# Fitting a minibinder to an ArpU family regulator

The target is an ArpU family transcriptional regulator from Bacillales, or possibly one domain of it: MMALELDKGEQLELFPSASKEDIQEAKKRLNQYHKCQAVIAEFERRGLETLSIQQSAVYDQLKNRALDLSSAINLIIDVEVKEIIKYRYVEGNKHAVTVDHFAEMMDDRTVERKLQKGIESVAESLKIMTVK

The starting binder has 86 residues: DDDDEDDDYYDDDDDDDDDEEEIFMEFRRLFQQFIEADDVEALQELLNELEERLEQNPDWDEEEREEIEDIIELILIIIEASKENR

Predicted starting complex, target first:
């Protein structure tokens, strides 16, 4: 016989919970993603071999930042959450457009809840990636 | 203080996008100067202007602030990465 309902705090502690600050940072980085990719694409269009040492350092910083975020998105376990996050932040659709896009599958409140879960998942993953 | 993370304001109206698009277009133009001249001074000036706008407009809604803050952070990454490799 197992008494499983006592683990409320301990389960949260074992899975690294993102703080409010971590979640805000993840949301900020998610919002930046498509802008960051536009800059990365411009460097790549010009040709990486043409970049100065300073420009290459900028490119590397932005590319690594984008790769970390892409990895965090791919680590989202729930497929629907991942798809909603990708539509919102990778494809760069506004919040209302995103809610409307998924409204045929689920109600608006469910889309918003899944967006929040996705942001929280990304925050936790970024926290792990940047040094535990 | 009513600015307590009551974040139910996800109603995106398209009317406000013109100002943020204008700022991002300005950033992209100044970024071209960095690509061509390897010089961050124009981006630094834009950074300072955007920080002042955020300070002078505490009443902006969260979406407007987020768009401006996105651009500020991107500029900071560029300036700091460029500076560290001088």
């Amino acid at each position: 016989m197992m008494a499983l309902e006592l683990d409320k705090g301990e389960q949260l502690e074992l899975f690294p919970s993102a703080s409010k600050e971590d979640i805000q940072e993840a949301k900020k980085r998610l919002n930046q993603y498509h802008k960051c990719q536009a800059v990365i694409a411009e460097f790549e269009r010009r040709g990486l071999e043409t970049l100065s040492i300073q420009q290459s350092a900028v490119y590397d910083q932005l590319k690594n930042r984008a790769l970390d975020l892409s990895s965090a998105i791919n680590l989202i376990i729930d497929v629907e959450v991942k798809e909603i996050i990708k539509y919102r932040y990778v494809e760069g659709n506004k919040h209302a457009v995103t809610v409307d896009h998924f409204a045929e599958m689920m109600d608006d409140r469910t889309v918003e809840r899944k967006l929040q879960k996705g942001i929280e998942s990304v925050a936790e993953s970024l926290k792990i990636m940047t040094v535990k | 203080d009513d600015d307590d993370e009551d974040d139910d304001y996800y109603d995106d109206d398209d009317d406000d996008d013109d100002d943020e698009e204008e700022i991002f277009m300005e950033f992209r133009r100044l970024f071209q100067q960095f690509i061509e001249a390897d010089d961050v001074e124009a981006l630094q000036e834009l950074l300072n202007e955007l920080e002042e706008r955020l300070e002078q407009n505490p009443d902006w809604d969260e979406e407007e602030r987020e768009e401006i803050e996105d651009i500020i952070e991107l500029i900071l990454i560029i300036i700091e990465a460029s500076k560290e490799n001088r």

The site is mostly helical. The target's C36, V39, F43, V58 and L62 offer nonpolar surface, set among polar and charged residues such as K27, N31, Q32, K35, E42, R46, Q55 and R65. The binder meets it with helix 1, the loop that follows, and helix 3.

Every structure and outcome here is a computer model's prediction about the interface, and none is a laboratory measurement. Each design is made from, and compared with, the reference: the best design so far, initially the starting binder.

## The hydrophobic patch and its border

The first design combines F34Y in helix 1 with A81V in helix 3. The binder's F34 lies against the target's Q55 and V58 and makes a backbone hydrogen bond to Q55, while A81 touches only V58.

The pair is far superior by the score and becomes the reference. Y34 keeps both interactions with Q55 and trades V58 for the target's F43, while V81 reaches A57 and Q61 as well as V58. Valine plausibly fills space that alanine leaves empty, and tyrosine suits a spot with both aromatic and polar neighbors. Either mutation, or both, could account for the gain.

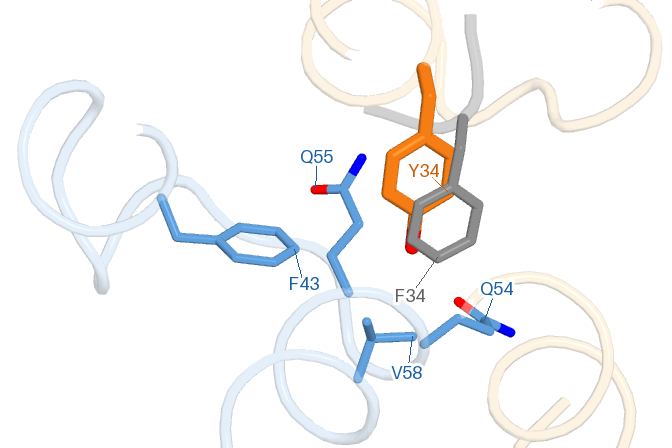
F34Y beside the target's F43, Q54, Q55 and V58, with the old side chain in gray, the new one in orange and target residues in blue. Here and below, any dashes link polar atoms that lie close in one sampled model; only those that persist from model to model count as bonds in the text.

D70A removes an acid from helix 3. The aspartate rests against the target's N31, Q32 and K35, forming a salt bridge with the lysine.

By the score, this design is superior, so A70 is carried forward. Alanine still touches N31 and Q32 but no longer K35, and the binder's F24 and E63 gain contacts with the target's A38 and H95. Why might giving up a salt bridge help? Shielding a carboxylate from water is costly, and the binder's E67 already pairs with K35. Alanine also favors a helix more than aspartate does.

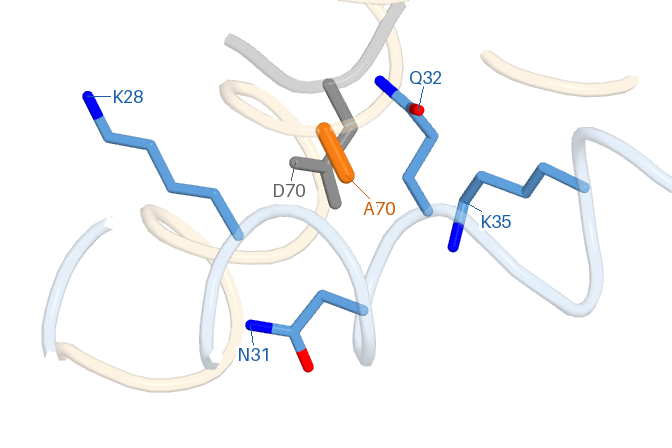
D70A with the target's K28, N31, Q32 and K35.

Next come F31V, A37T and L76E together. In helix 1, the binder's F31 spreads across the target's V39, E42 and F43, whereas A37 and L76 have no lasting contact with the target.

The score rates the trio superior, and all three mutations enter the reference. V31 touches only V39, and T37 and E76 remain out of contact. The binder's I35 regains a contact with the target's E42, and E73 picks up polar bonds to the target's Q32 and R65. A smaller residue at 31 may let the helices settle differently, but its effect cannot be separated from the other two.

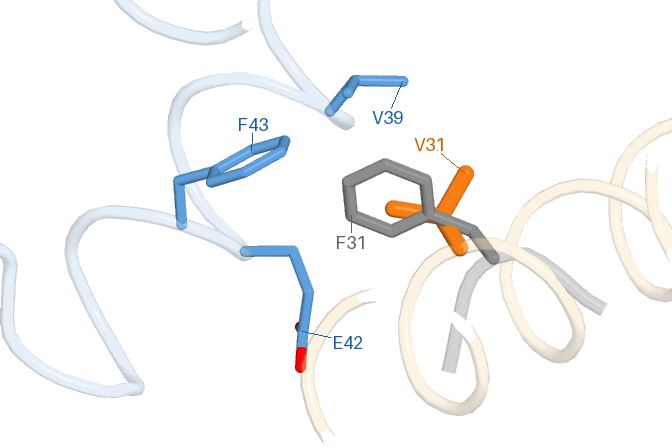
F31V with the target's V39, E42 and F43.

Y34D puts a short acid in place of the binder ring that sits against the target's F43 and Q55, at the position whose backbone bonds to Q55.

The result is far inferior by the score, and Y34 stays. Aspartate only grazes Q55, with neither the F43 contact nor the hydrogen bond. Since this is a single mutation, the loss belongs to position 34. Phenylalanine and tyrosine both provide a broad surface here, which a small, water-seeking carboxylate probably cannot replace.

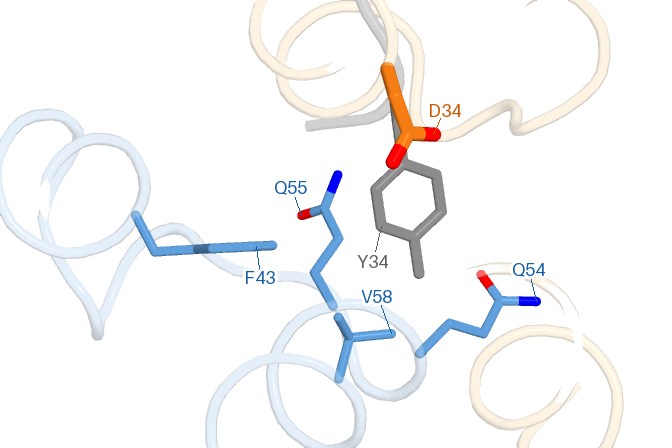
Y34D with the target's F43, Q54, Q55 and V58.

## Side chains along helices 1 and 3

Another design carries D59E, E66D and R86A. In helix 3, the binder's E66 forms a salt bridge with the target's K27 and a hydrogen bond with N31. Of the two loop residues, D59 has no regular contact and R86 merely brushes the target's Q54.

The score is essentially level, so the reference stands. E59 and A86 engage the target no more than their predecessors, and D66, one carbon shorter than glutamate, hardly reaches K27 or N31. Those polar bonds appear dispensable, perhaps because water competes well for them.

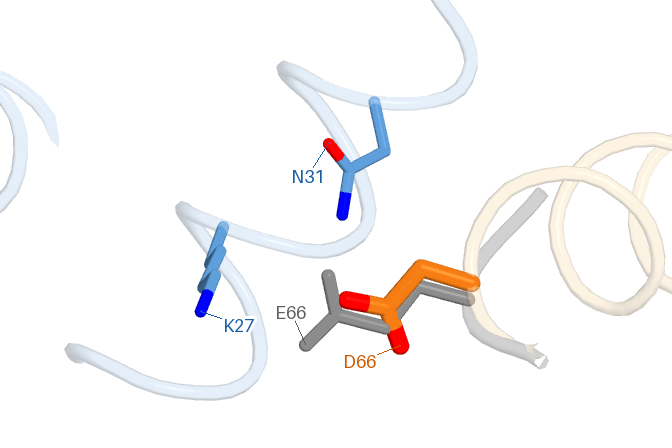
E66D with the target's K27 and N31.

R28L and E66N each remove a charge. The binder's R28, in helix 1, sits near the like-charged R45 of the target, and E66 bonds to K27 and N31.

This design ties with the reference by the score and is not kept. L28 lies against the target's A38 and V39, N66 touches N31, and the binder's E62 now pairs with K27. Replacing a likely repulsion with nonpolar contact sounds attractive, but the contacts do not explain why no benefit appears.

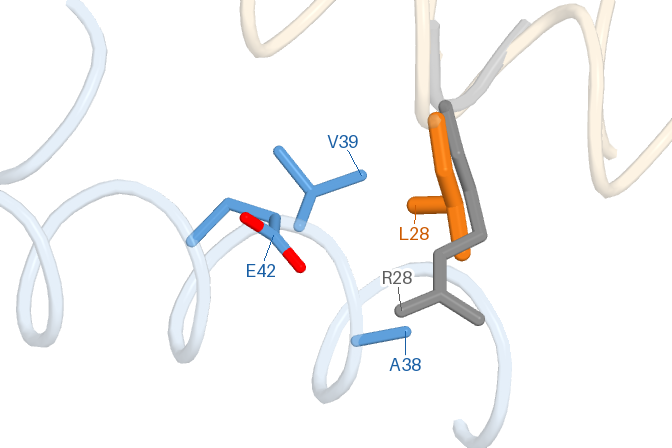
R28L with the target's A38, V39 and E42.

I35L and N85L place leucines on both helices. The binder's I35 contacts the target's E42, F43 and R46 and makes a backbone hydrogen bond to Q55. N85 rests on Q54 and A57.

The score shows no real difference, and the reference is retained. L35 preserves the isoleucine's contacts, adding packing against Q55 and a backbone bond to R46, while L85 also reaches I53. The two isomers seem to do the same job at 35, and a longer contact list need not mean a better design.

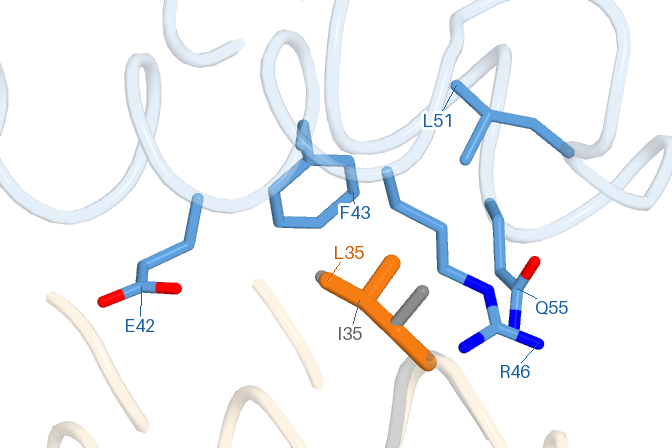
I35L with the target's E42, F43, R46, L51 and Q55.

F27D, E73T and L74F alter the middle of the interface. The binder's F27, in helix 1, covers the target's V39. In helix 3, E73 bonds to the target's Q32 and R65 while lying near the like-charged E25, and L74 nestles against Q32, K35 and C36.

By the score this combination is far inferior, and it is discarded. The model cannot place the binder reliably, so there are no new contacts to interpret. A charge facing V39, lost polar bonds at 73 and extra bulk at 74 are all possible causes.

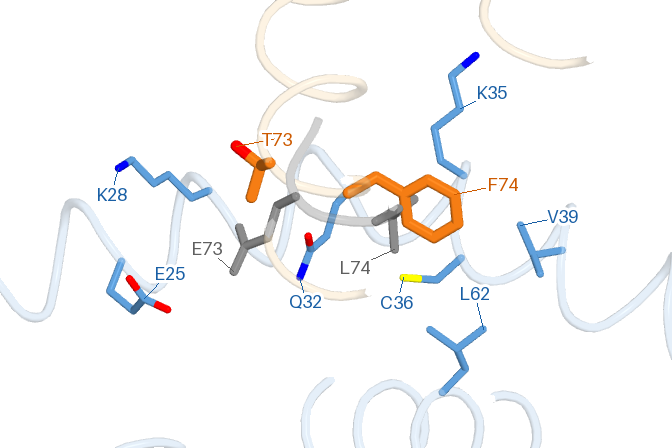
L74F and E73T with the target's E25, K28, Q32, K35, C36, V39 and L62.

E66D now appears alone, shortening the binder glutamate that links to the target's K27 and N31.

It is neither superior nor inferior by the score, and E66 remains. Again the aspartate scarcely meets either partner, while the binder's D17 gains a salt bridge to the target's K94. With no companion mutations to mask an effect, this is firmer evidence that the bonds at 66 contribute little.

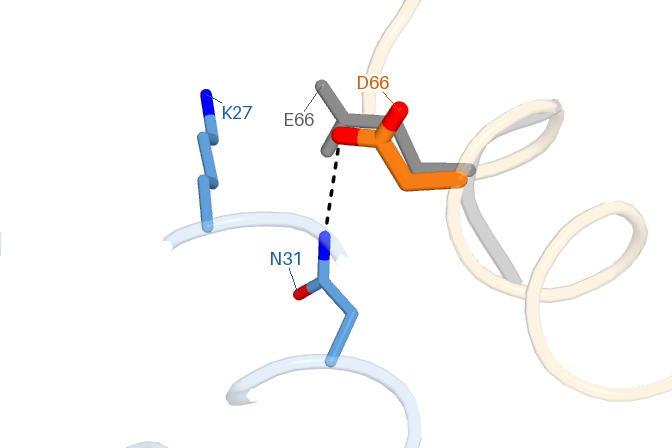
E66D with the target's K27 and N31.

The next design has Q32R, E67D and E73D. The binder's Q32, in helix 1, leans on the target's E42. In helix 3, E67 pairs with the target's K35, and E73 with the target's Q32 and R65, close to E25.

The score puts it on a par with the reference, which stays. R32 forms a salt bridge with E42 but approaches the positive R45, so attraction and repulsion may cancel. D67 bridges to both K35 and K94, and D73 keeps the glutamate's two bonds. Either length of acid seems workable at these helix 3 positions.

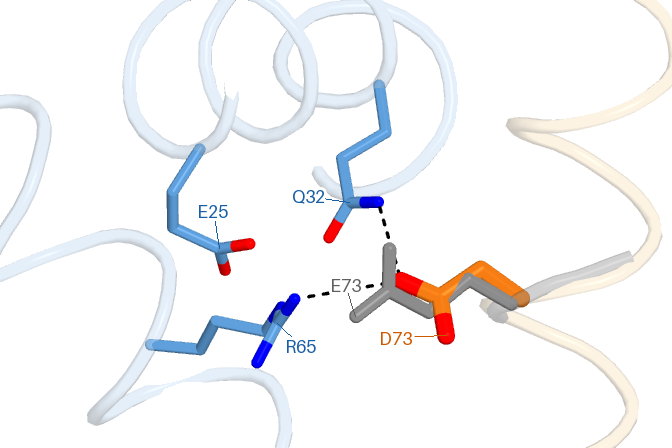
E73D with the target's E25, Q32 and R65.

Q32H changes only the binder glutamine that lies against the target's E42.

The score hardly moves, and the mutation is not adopted. Histidine makes just a glancing contact with E42. With glutamine, arginine and histidine all giving similar results, this position probably carries little of the interface.

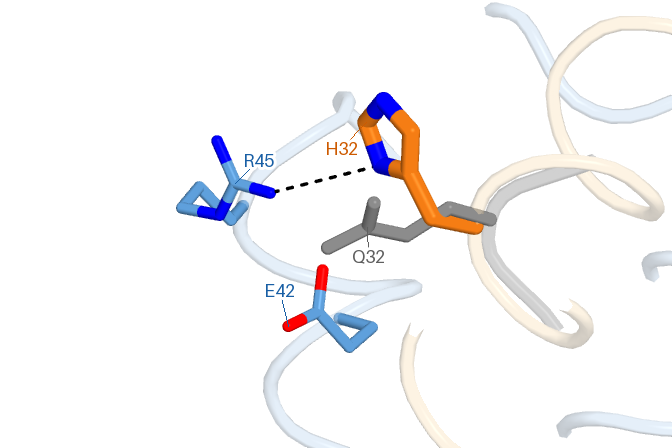
Q32H with the target's E42 and R45.

E66S and L74F both fall in helix 3, where the binder's E66 reaches the target's K27 and N31, and L74 sits against the target's Q32, K35 and C36.

Together they are far inferior by the score, and neither is kept. S66 retains the hydrogen bond to N31. F74 keeps the leucine's partners and adds L62, while the binder's E63 loses its bond to the backbone of the target's H95. Because position 66 tolerates other replacements, suspicion falls on F74, whose rigid ring may be too large for the space. Neither mutation is tested alone, however.

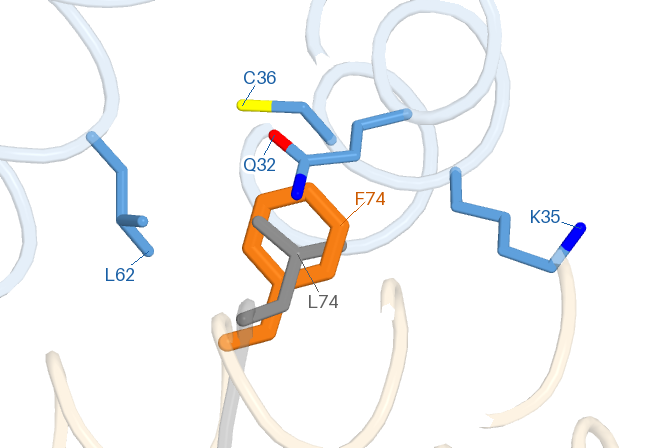
L74F with the target's Q32, K35, C36 and L62.

## The loop and the periphery

D38G lies in the loop after helix 1, and Q44E in helix 2. The binder's D38 hydrogen-bonds to the target's S52 and touches Q55, while Q44 has no consistent partner on the target.

By the score the pair is comparable to the reference, which is unchanged. G38 loses the S52 bond and only skims Q55, and E44 remains unengaged. The binder's Y34 and I77 gain contacts with the target's V58 and L62. These may compensate, or the loop's hydrogen bond may simply be worth little.

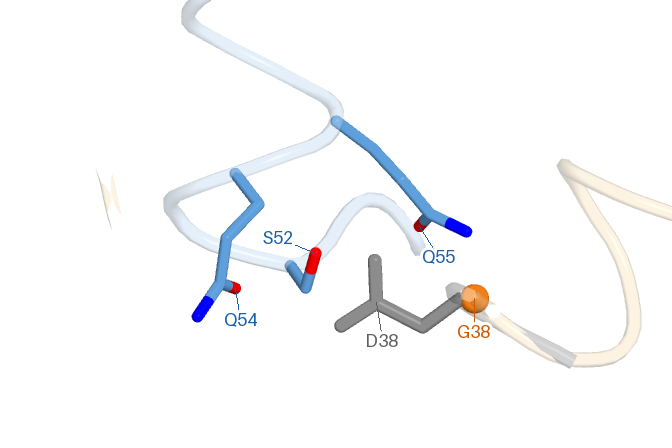
D38G with the target's S52, Q54 and Q55.

E36R reverses the charge of a binder residue in helix 1 that lies just within reach of the target's R46.

The score registers no meaningful change, so E36 stays. Arginine has equally faint contact with R46. A closely held ion pair should be sensitive to reversal, so this side chain probably faces mostly water.

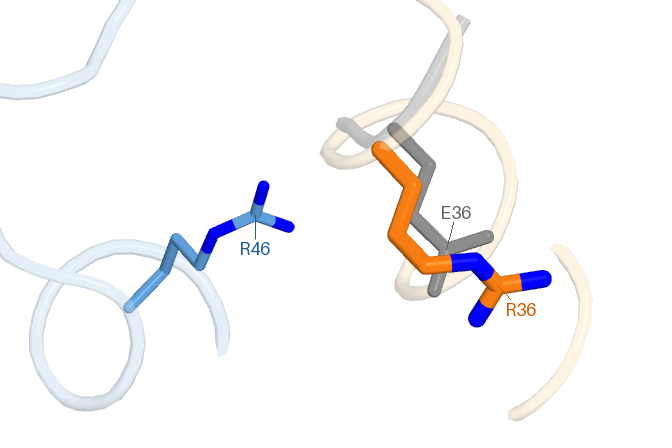
E36R with the target's R46.

E20F substitutes an aromatic ring for the helix 1 glutamate that forms a salt bridge with K94, in a loop of the target.

This design matches the reference by the score and is set aside. F20 finds no steady partner, and the binder's D17 pairs with K94 instead. A nearby acid can apparently fill the role.

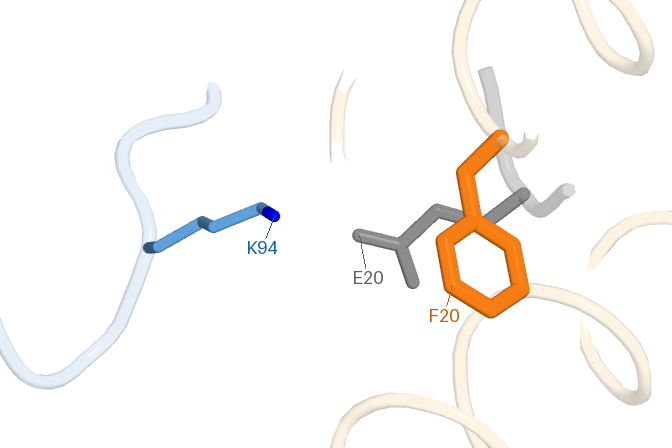
E20F with the target's K94.

E20A trims the same binder glutamate, the partner of the target's K94, to a methyl group.

The score is again about even, and the reference keeps E20. Alanine makes no sustained contact, while the binder's D17 and E64 both bridge to K94. Large and small replacements behave alike, suggesting that this flexible lysine needs no particular partner.

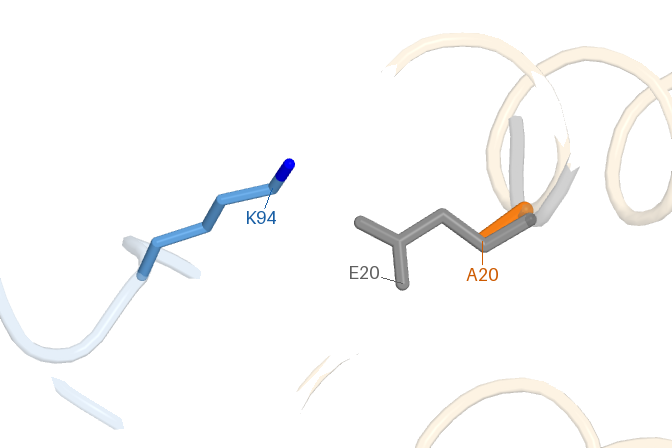
E20A with the target's K94.

## The surface around C36 and V39

F27E and L74M replace the binder ring over the target's V39 and the binder leucine against the target's Q32, K35 and C36.

The score finds this design far inferior, and the reference holds. No dependable binding arrangement is predicted. Methionine is a fairly mild substitute for leucine, so an acid facing V39 is the likelier cause, as it may be with F27D. Still, both designs with an acid at 27 also change 74, leaving the blame unresolved.

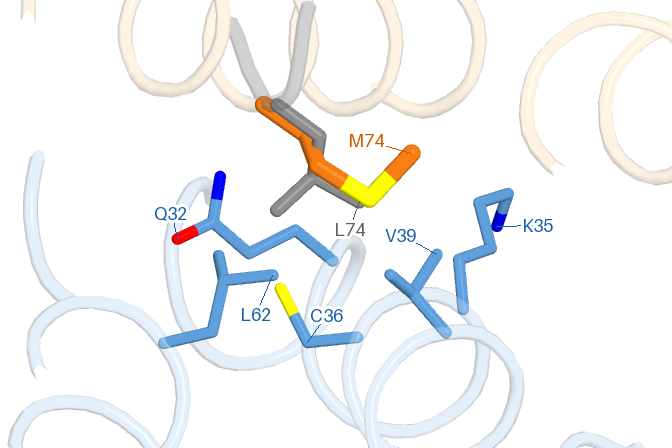
L74M with the target's Q32, K35, C36, V39 and L62.

## The whole interface

The best design overall carries F31V, F34Y, A37T, D70A, L76E and A81V. It is far superior to the start by the score, and its interface is predicted with confidence.

Its sequence is: DDDDEDDDYYDDDDDDDDDEEEIFMEFRRLVQQYIETDDVEALQELLNELEERLEQNPDWDEEEREEIEAIIELIEIIIEVSKENR

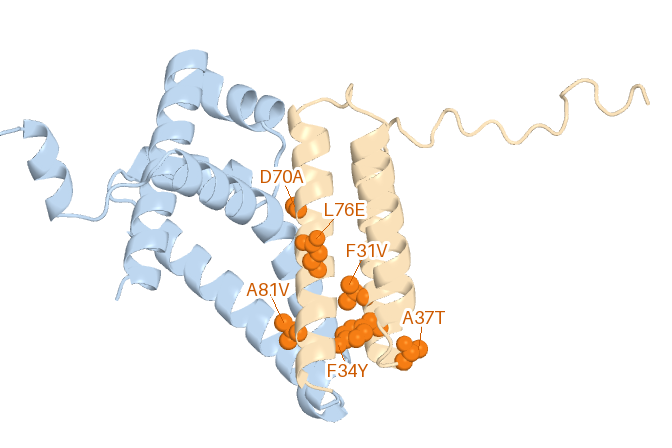
The final complex, with the target in pale blue, the binder in pale orange and side chains that differ from the start as orange spheres.

For this target, the predictions favor a largely nonpolar center built from two binder helices. The clearest evidence is for an aromatic ring at binder position 34, against the target's F43 and Q55, and for alanine over aspartate at 70, beside the target's N31 and Q32. They also favor keeping the binder's F27 over V39 and L74 against C36, though these are only changed in combination. Valines at 31 and 81 belong to improved designs without being individually tested, and 35 accepts isoleucine or leucine.

The binder's polar border is more forgiving. Positions 20, 32, 36, 38 and 66 tolerate substitutions, and either acid serves at 67 and 73, facing the target's K35 and R65. Extra salt bridges or contacts alone offer no assurance of stronger predicted binding. What the predictions argue against is aspartate at 34 or 70 and, less certainly, an acid at 27 or a bulky ring at 74.